Side-chain replacements in a minibinder against a Marinobacter protein

The target was the PEP-CTERM protein-sorting domain-containing protein from Marinobacter.

Target sequence: MRKLTQGLAMAAAVGFAGAAQAAYIGTVANTAPAEAPSAIPSNNDYANGNGLGTDFIPTQYYDTTDSVLLSHSLESVSTDPFKLTFTYLGKEAGYTGSFLYEGSEVFNTGTSGLGDTFSAIYTSGLGKLDFGFSSLAWGNPVGSVSNQGTGNQANGYNFSIFEAGEDWFILSLDDNNQVDDNHDDMLVMVKASQVPEPGTLALLGLGLAGIAVRMKGRKKA

Starting binder sequence: SLESVKKLYEILQKMLASFKKNGFSDELVDLLKNILNGDNSDDELKKNVEEFLKKFEEEMAKSGKSGDIDFDFTPEEEAEFEKLLEELQ

Predicted starting complex, target first:
Amino acid sequence: MRKLTQGLAMAAAVGFAGAAQAAYIGTVANTAPAEAPSAIPSNNDYANGNGLGTDFIPTQYYDTTDSVLLSHSLESVSTDPFKLTFTYLGKEAGYTGSFLYEGSEVFNTGTSGLGDTFSAIYTSGLGKLDFGFSSLAWGNPVGSVSNQGTGNQANGYNFSIFEAGEDWFILSLDDNNQVDDNHDDMLVMVKASQVPEPGTLALLGLGLAGIAVRMKGRKKA
Amino acid sequence: SLESVKKLYEILQKMLASFKKNGFSDELVDLLKNILNGDNSDDELKKNVEEFLKKFEEEMAKSGKSGDIDFDFTPEEEAEFEKLLEELQ
Repeated sequence: MRKLTQGLAMAAAVGFAGAAQAAYIGTVANTAPAEAPSAIPSNNDYANGNGLGTDFIPTQYYDTTDSVLLSHSLESVSTDPFKLTFTYLGKEAGYTGSFLYEGSEVFNTGTSGLGDTFSAIYTSGLGKLDFGFSSLAWGNPVGSVSNQGTGNQANGYNFSIFEAGEDWFILSLDDNNQVDDNHDDMLVMVKASQVPEPGTLALLGLGLAGIAVRMKGRKKA
Repeated sequence: SLESVKKLYEILQKMLASFKKNGFSDELVDLLKNILNGDNSDDELKKNVEEFLKKFEEEMAKSGKSGDIDFDFTPEEEAEFEKLLEELQ
């Protein structure tokens, strides 16, 4: 009885832990030694109702303290492909902020609406995700930062990372425009999930093409 | 291939962005948003795609829009879309 009970508990713990650990994305330190997690700020509007009803309780917070590099980045920890979803959670910035994914602007504080969402299929394997922020003041560049951490964090322009759950993070830009230091000048939620079934995507594409009959240029050509 | 699926997904996202500009209903736009950006099981996704395509056909028929939809594709993007659909059949 005693030995069997211990063996069952060990087997259950190992099996359960293995089944629960299939994450797609996580944090990675950019410094050696790694910076410890920071105290979760009480004055950040994300936790006090950003107006989206995306209530989350952050479990970790990584503030940026490096004048040259981010303290932490988000990385793919998966060799398998996954769907990467970004959601615009708002702004408090006076600058015009942009969120870029793989070199293309996805959100802009002047034109994006709360809850705007963008998804892409990630296929690049292990490594840091290719996203970043940039800001303009009256048309003039005032800062940029890349999640890939390549020399972008001049003068306090960087973003912080909240862990909200497995494959669930909030990015909070500090564009270094404010004296009051509330660190939520632009907010973007990041989630990872499974790739949609390819056959179903093909059905969607074929249906769109077939029902629409033609793209604009082909109707007259 | 996985690259063809990725490229098709990117094209479909661009089409979604143009849907409201083309005068489709909010219901239809929201269905496509949920298909591409929502959390769906594989079975839910298939059902939602079939529902979307049925409503899309109905709106195309009623509006008289057949063959005159502007998705802001370049000729190169249109050719790539057709190629990807042939590859994924």

Every structure and effect reported here came from computational prediction, and none was measured.

The first variant put glutamine in place of Asp42, in the binder's third helix, and methionine in place of Glu78, in its fourth. Predicted binding was better than that of the starting design. Asp42 had held a negative charge near the target's Glu197. Neutral Gln42 lay against Pro196 and Glu197 and hydrogen-bonded to the backbone of Val195 and Glu197. Position 78 made no lasting contact in either form, so relief of repulsion and the new bonds were the likelier cause, though neither replacement was tested alone. This became the working design.

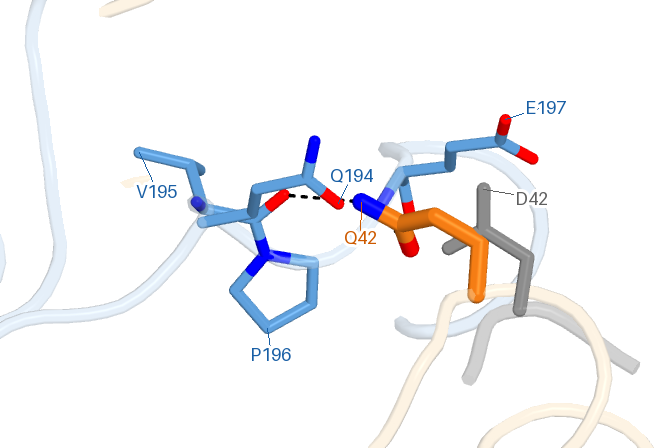
Glutamine (orange) in place of Asp42 (gray), with target residues Gln194 to Glu197 in blue. The close-ups each come from a single predicted structure, whose polar contacts are dashed; only those that persist from model to model count as bonds in the text.

With alanine in place of Glu57, in the third helix, predicted affinity held steady. Both side chains touched the target's Ile211, suggesting that this contact needed neither length nor charge. The working design kept Glu57.

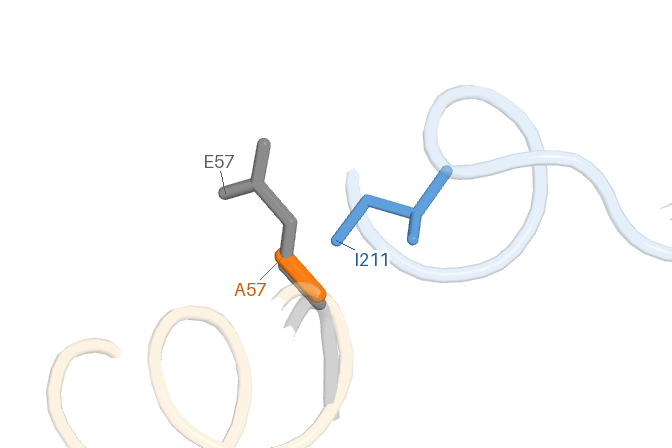
Alanine in place of Glu57, beside target Ile211.

Given arginine in place of Lys6, in the first helix, and phenylalanine in place of Gln42, the model expected greatly diminished binding. Arg6 rested on the target's Ile121 as lysine had. Phe42 still covered Pro196 and Glu197, but its ring could not supply glutamine's hydrogen bonds to the target backbone. That loss probably mattered, although arginine may have contributed. Both replacements were dropped.

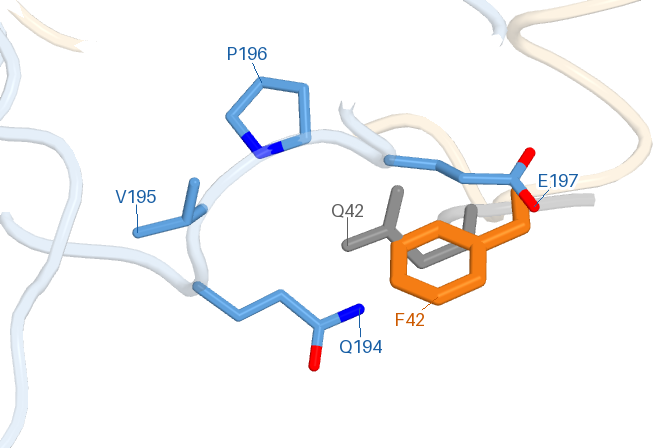
Phenylalanine in place of Gln42, with target residues Gln194 to Glu197.

With arginine in place of Glu57, predicted binding stayed where it was. Arg57 also met the target's Ile211. Negative, small and positive side chains had now fared alike here, as might be expected beside an uncharged partner, and the working design was unchanged.

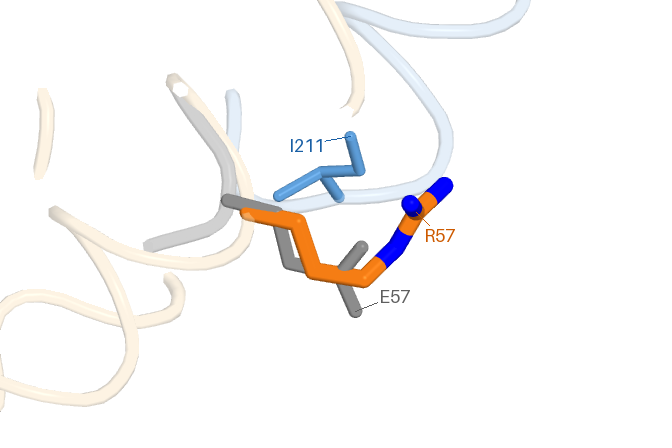
Arginine in place of Glu57, beside target Ile211.

Aspartate in place of Lys33, in the second helix, gave predicted binding on par with the working design. Lysine had leaned on the target's Thr117, which the shorter aspartate only grazed, while binder Val49 regained a contact with target Thr200. Neither lysine's reach nor its charge seemed important, and the replacement was not kept.

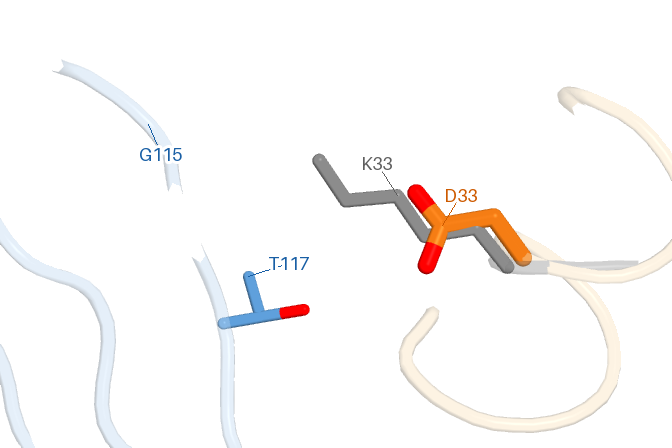
Aspartate in place of Lys33, near target Gly115 and Thr117.

Methionine in place of Gln13, valine in place of Ile69 and isoleucine in place of Leu85 together made a stronger predicted binder. In the first helix, Gln13 had only brushed the target's Ser119, whereas Met13 settled against both Phe118 and Ser119, a strand surface suited to a flexible nonpolar chain. Loop position 69 traded a faint contact with target Ala212 for one with Lys216. In the fourth helix, Ile85 kept leucine's contacts with target Gly205 and Leu206. Nearby, binder Leu88 gained target Pro198 and binder Gln89 loosened from Leu206. No single replacement could be credited, and all three entered the working design.

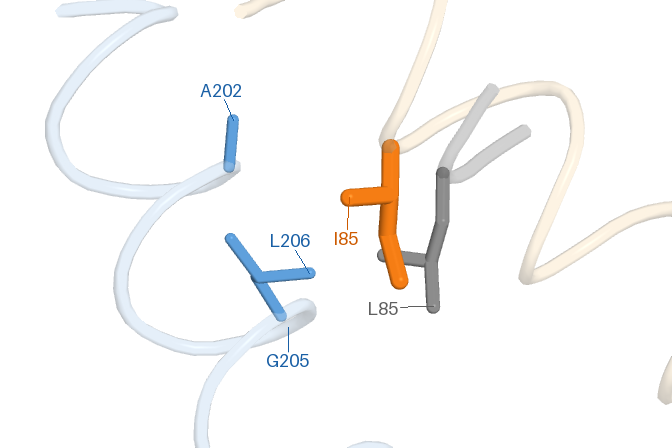
Isoleucine in place of Leu85, with target Ala202, Gly205 and Leu206.

With tyrosine in place of Phe81, in the fourth helix, modelled affinity did not move. The added hydroxyl hydrogen-bonded to the backbone of the target's Gly205 and the ring reached Ala209, but binder Met13 slipped off target Ser119. The new bond may only have repaid the cost of taking a hydroxyl out of water. Phe81 stayed.

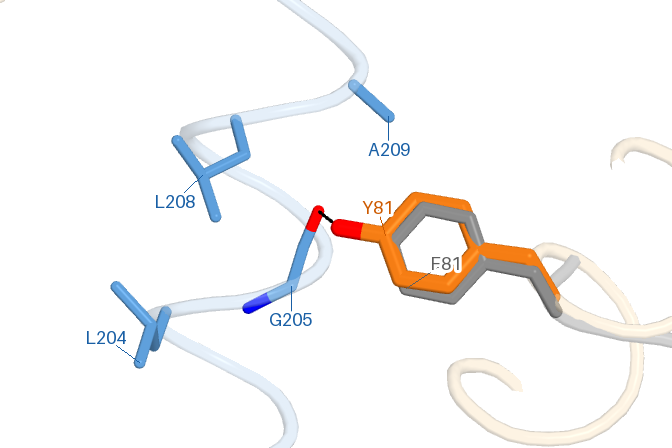
Tyrosine in place of Phe81, with target Leu204, Gly205, Leu208 and Ala209.

Given arginine in place of Lys6, alanine in place of Pro75 and alanine in place of Leu88, the model expected diminished binding. Arg6 touched the target's Thr123 as well as Ile121. In the fourth helix, position 75 had no steady partner before or after, and Ala88 still met target Pro198. The contacts did not explain the decline, though alanine offered less nonpolar surface than leucine. The variant was set aside.

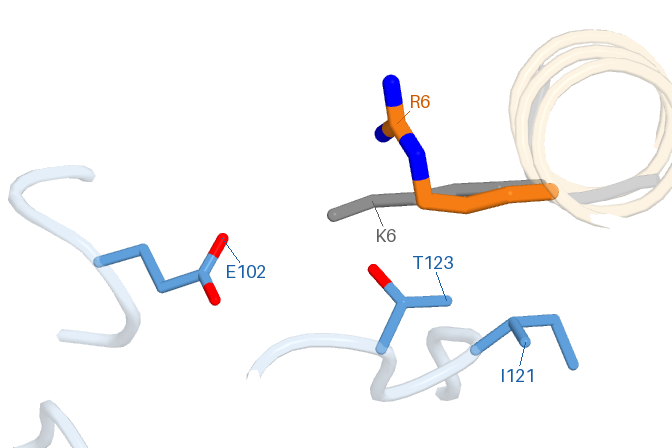
Arginine in place of Lys6, near target Glu102, Ile121 and Thr123.

With valine in place of Met60, in the third helix, and aspartate in place of Leu88, predicted binding went down. Val60 kept the target's Ile211 and added Met215, but Asp88 lost Pro198, a nonpolar ring poorly matched to a carboxylate. Binder Met15 also lost target Leu208, and binder Tyr9 exchanged target Ala120 for Pro196. Both variants that removed Leu88 had fared worse, hinting at a role for it without isolating one. Neither replacement was kept.

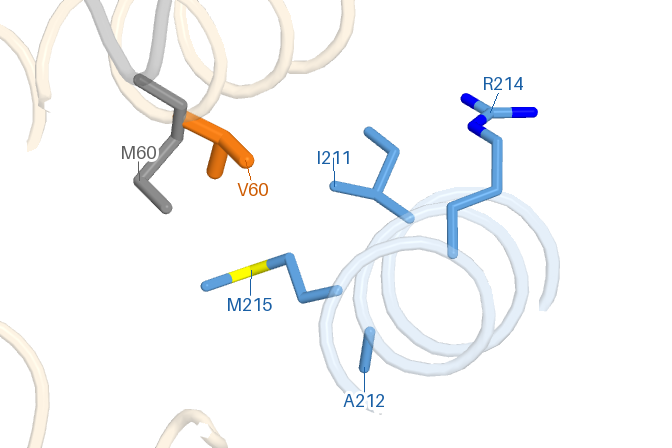
Valine in place of Met60, with target Ile211, Ala212, Arg214 and Met215.

For asparagine in place of Leu53, in the third helix, predicted binding matched the working design's. Leucine had covered Leu203, Leu204 and Gly207 on the target's helix. Asparagine kept Gly207 and hydrogen-bonded to the backbone of Leu203, perhaps offsetting the lost nonpolar contact. Leu53 was retained.

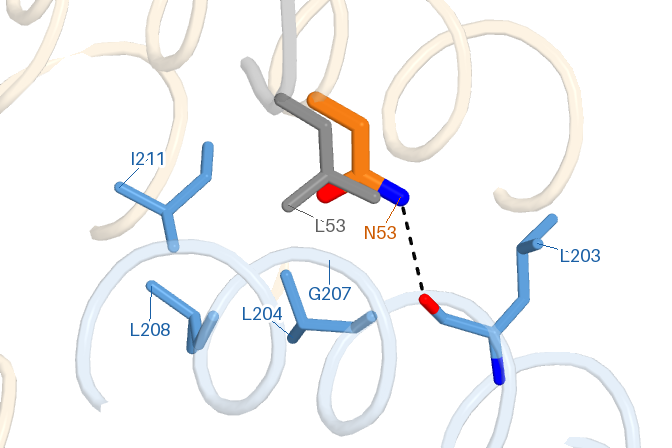
Asparagine in place of Leu53, with target Leu203, Leu204, Gly207, Leu208 and Ile211.

Valine in place of Gln89, at the binder's C-terminus, left a design predicted to bind much like the working one. Glutamine had skimmed the target's Ala202 and Leu206. Valine sat more firmly on Leu206, but neighbouring Leu88 lost target Pro198, so one contact may simply have replaced another. It was not adopted.

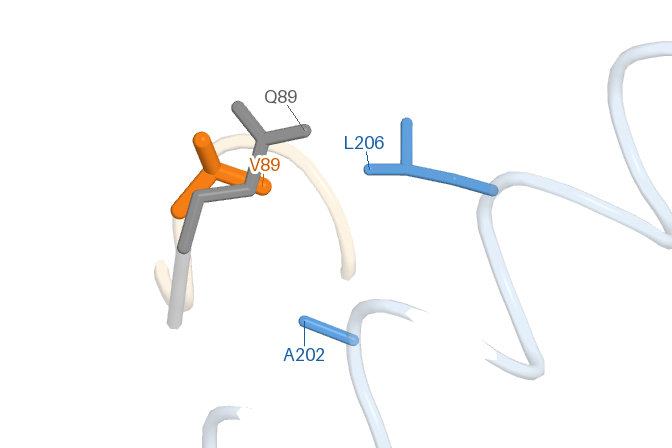
Valine in place of Gln89, near target Ala202 and Leu206.

With asparagine in place of Leu32, phenylalanine in place of Leu53 and phenylalanine in place of Glu82, predicted affinity stayed about level. In the second helix, Asn32 gave up the target's Leu204. Phe53 left Leu203 but extended to Leu208 and Ile211, and Phe82, in the fourth helix, reached Ala209, which glutamate had not. The first helix also changed partners: Lys6 formed a salt bridge with target Glu102, while Val5, Tyr9 and Met13 lost target Pro198, Lys83 and Phe118, respectively. Gains and losses may have cancelled, and the working design stood.

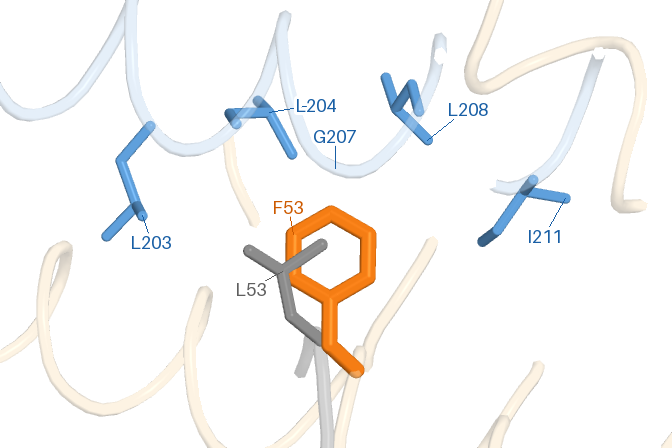
Phenylalanine in place of Leu53, with target Leu203, Leu204, Gly207, Leu208 and Ile211.

Given alanine in place of Leu2, leucine in place of Phe71 and leucine in place of Glu82, the model expected essentially unaltered binding. At the start of the first helix, the smaller Ala2 kept the target's Pro81 but lost Thr123, which binder Glu3 and Lys6 picked up, possibly compensating. Loop position 71 grazed target Ala212 in either form, and Leu82 scarcely reached Ala209. None was carried forward.

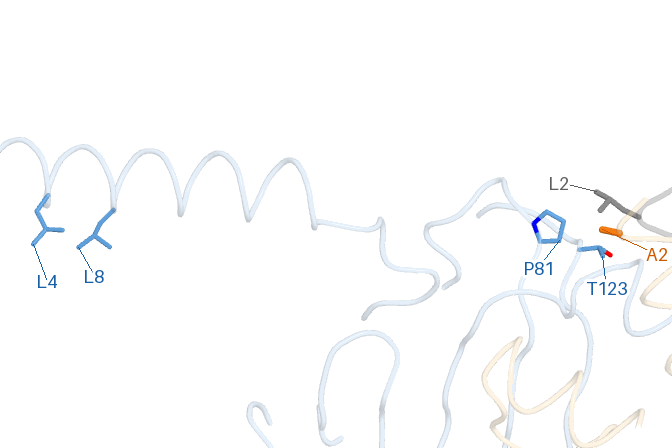
Alanine in place of Leu2, with target Pro81 and Thr123 among the residues drawn.

With phenylalanine in place of Tyr9, in the first helix, predicted binding went up. The ring kept the same target partners: Lys83, Ser119, Ala120 and Ile121 on the strands, and Leu201 on the helix. Binder Asp39 also gained target Ser193. Tyrosine's hydroxyl had shown no hydrogen bond to the target, so removing it plausibly spared the cost of burying a polar group. Phe9 joined the working design.

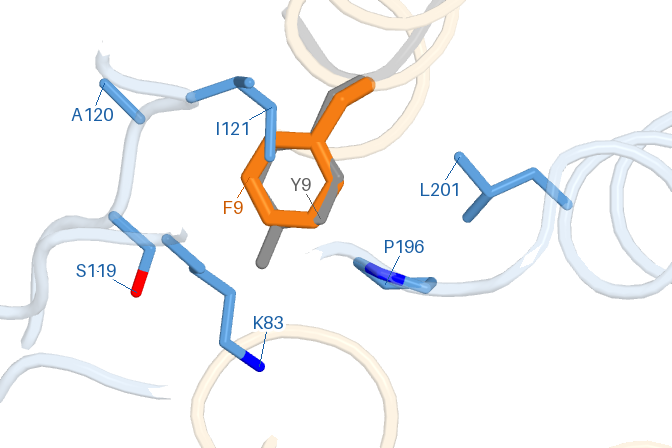
Phenylalanine in place of Tyr9, with target Lys83, Ser119 to Ile121, Pro196 and Leu201.

Histidine in place of Asn37, in the second helix, gave predicted binding comparable to the working design's. Like asparagine, it lay against the target's Thr117 and hydrogen-bonded to Ser119, and its ring added Phe118. Either polar side chain apparently served, and Asn37 remained.

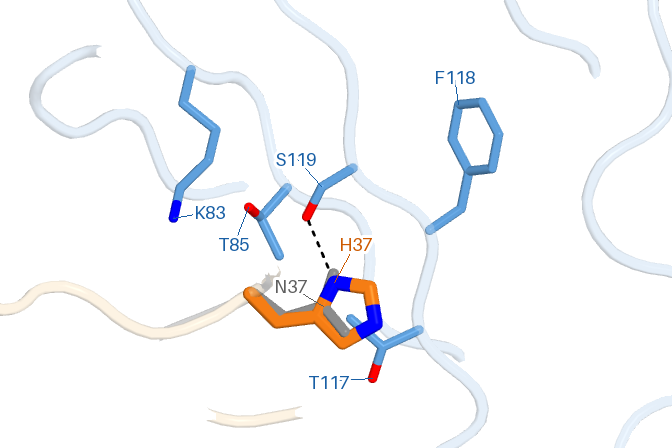
Histidine in place of Asn37, with target Lys83, Thr85 and Thr117 to Ser119.

Phenylalanine in place of Leu36, also in the second helix, made a weaker predicted binder. The residue's backbone kept its hydrogen bond to the target's Lys83 and added one to Ser119, and the ring reached Leu204, while binder Asp39 lost target Ser193. These mostly added contacts did not account for the result, although the bulkier ring may have fitted awkwardly. Leu36 was kept.

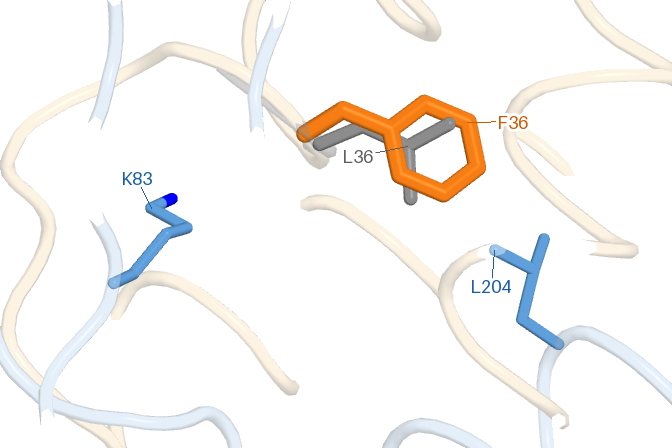
Phenylalanine in place of Leu36, with target Lys83 and Leu204.

With valine in place of Lys6, glutamate in place of Leu12 and histidine in place of Asn37, predicted affinity fell. Val6 still touched the target's Ile121, and His37 made the same contacts as when it had been tolerated alone. In the first helix, Leu12 had rested on target Leu204. Glu12 hydrogen-bonded to the backbone of Gly205 but put a charge against Leu204 and Leu208, and binder Leu53 and Phe56 lost those leucines, respectively. That charge was a likely cause, though the loss of Lys6 could not be excluded. The variant was dropped.

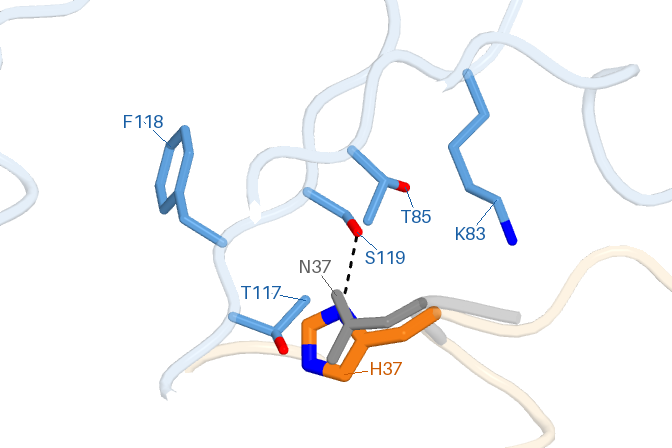
Histidine in place of Asn37, beside target Lys83, Thr85 and Thr117 to Ser119.

Given isoleucine in place of Phe71, the model expected no real change in binding. This loop position went from a marginal contact with the target's Met215 to no steady one, and probably contributed little. Binder Leu88 also lost target Pro198 at no evident cost. The working design kept Phe71.

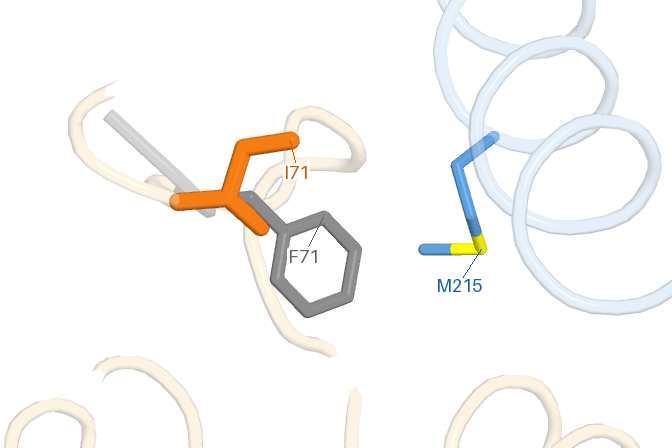
Isoleucine in place of Phe71, near target Met215.

The best design overall was the working design carrying Phe9, Met13, Gln42, Val69, Met78 and Ile85. Its predicted binding was far better than at the start, and its interface was modelled with confidence.

Final binder sequence: SLESVKKLFEILMKMLASFKKNGFSDELVDLLKNILNGDNSQDELKKNVEEFLKKFEEEMAKSGKSGDVDFDFTPEEMAEFEKLIEELQ

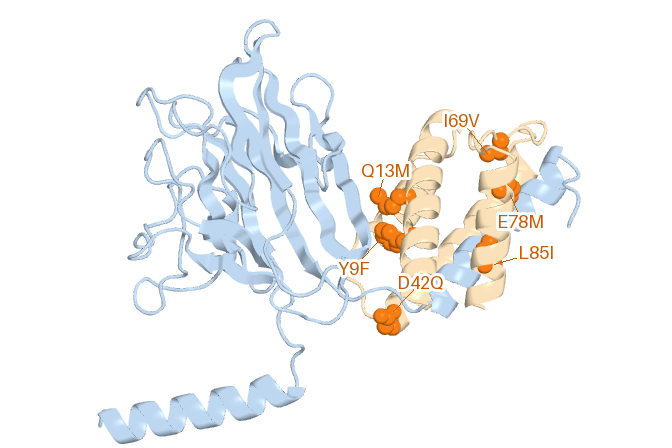
The final complex, with the target in pale blue, the binder in pale orange and side chains that differ from the start as orange spheres.

The predictions favored a largely nonpolar binder face along the target's helix from Pro198 to Met215. Binder Leu12, Leu32, Val49 and Phe52 surrounded target Leu204; Met15, Phe19 and Phe56 covered Leu208; and Phe81 and Ile85 lay over Gly205. Where that helix met the target's strands, they preferred phenylalanine to tyrosine at binder position 9, the only gain traced to a single replacement. Methionine at 13, against target Phe118 and Ser119, was part of another gain.

Polar groups were favored where they had partners: a neutral hydrogen-bonding side chain such as glutamine at binder position 42, facing the target backbone at Val195 and Glu197, and asparagine or histidine at 37, facing Ser119. Binder positions 33, 53, 57, 71 and 89 tolerated the replacements tried, and extra contacts alone did not ensure better predicted binding.

The predictions argued against phenylalanine at binder position 36. Less certainly, since these came in combined variants, they disfavored aspartate or phenylalanine at 42, a negative charge at 12, and the removal of Lys6 or Leu88.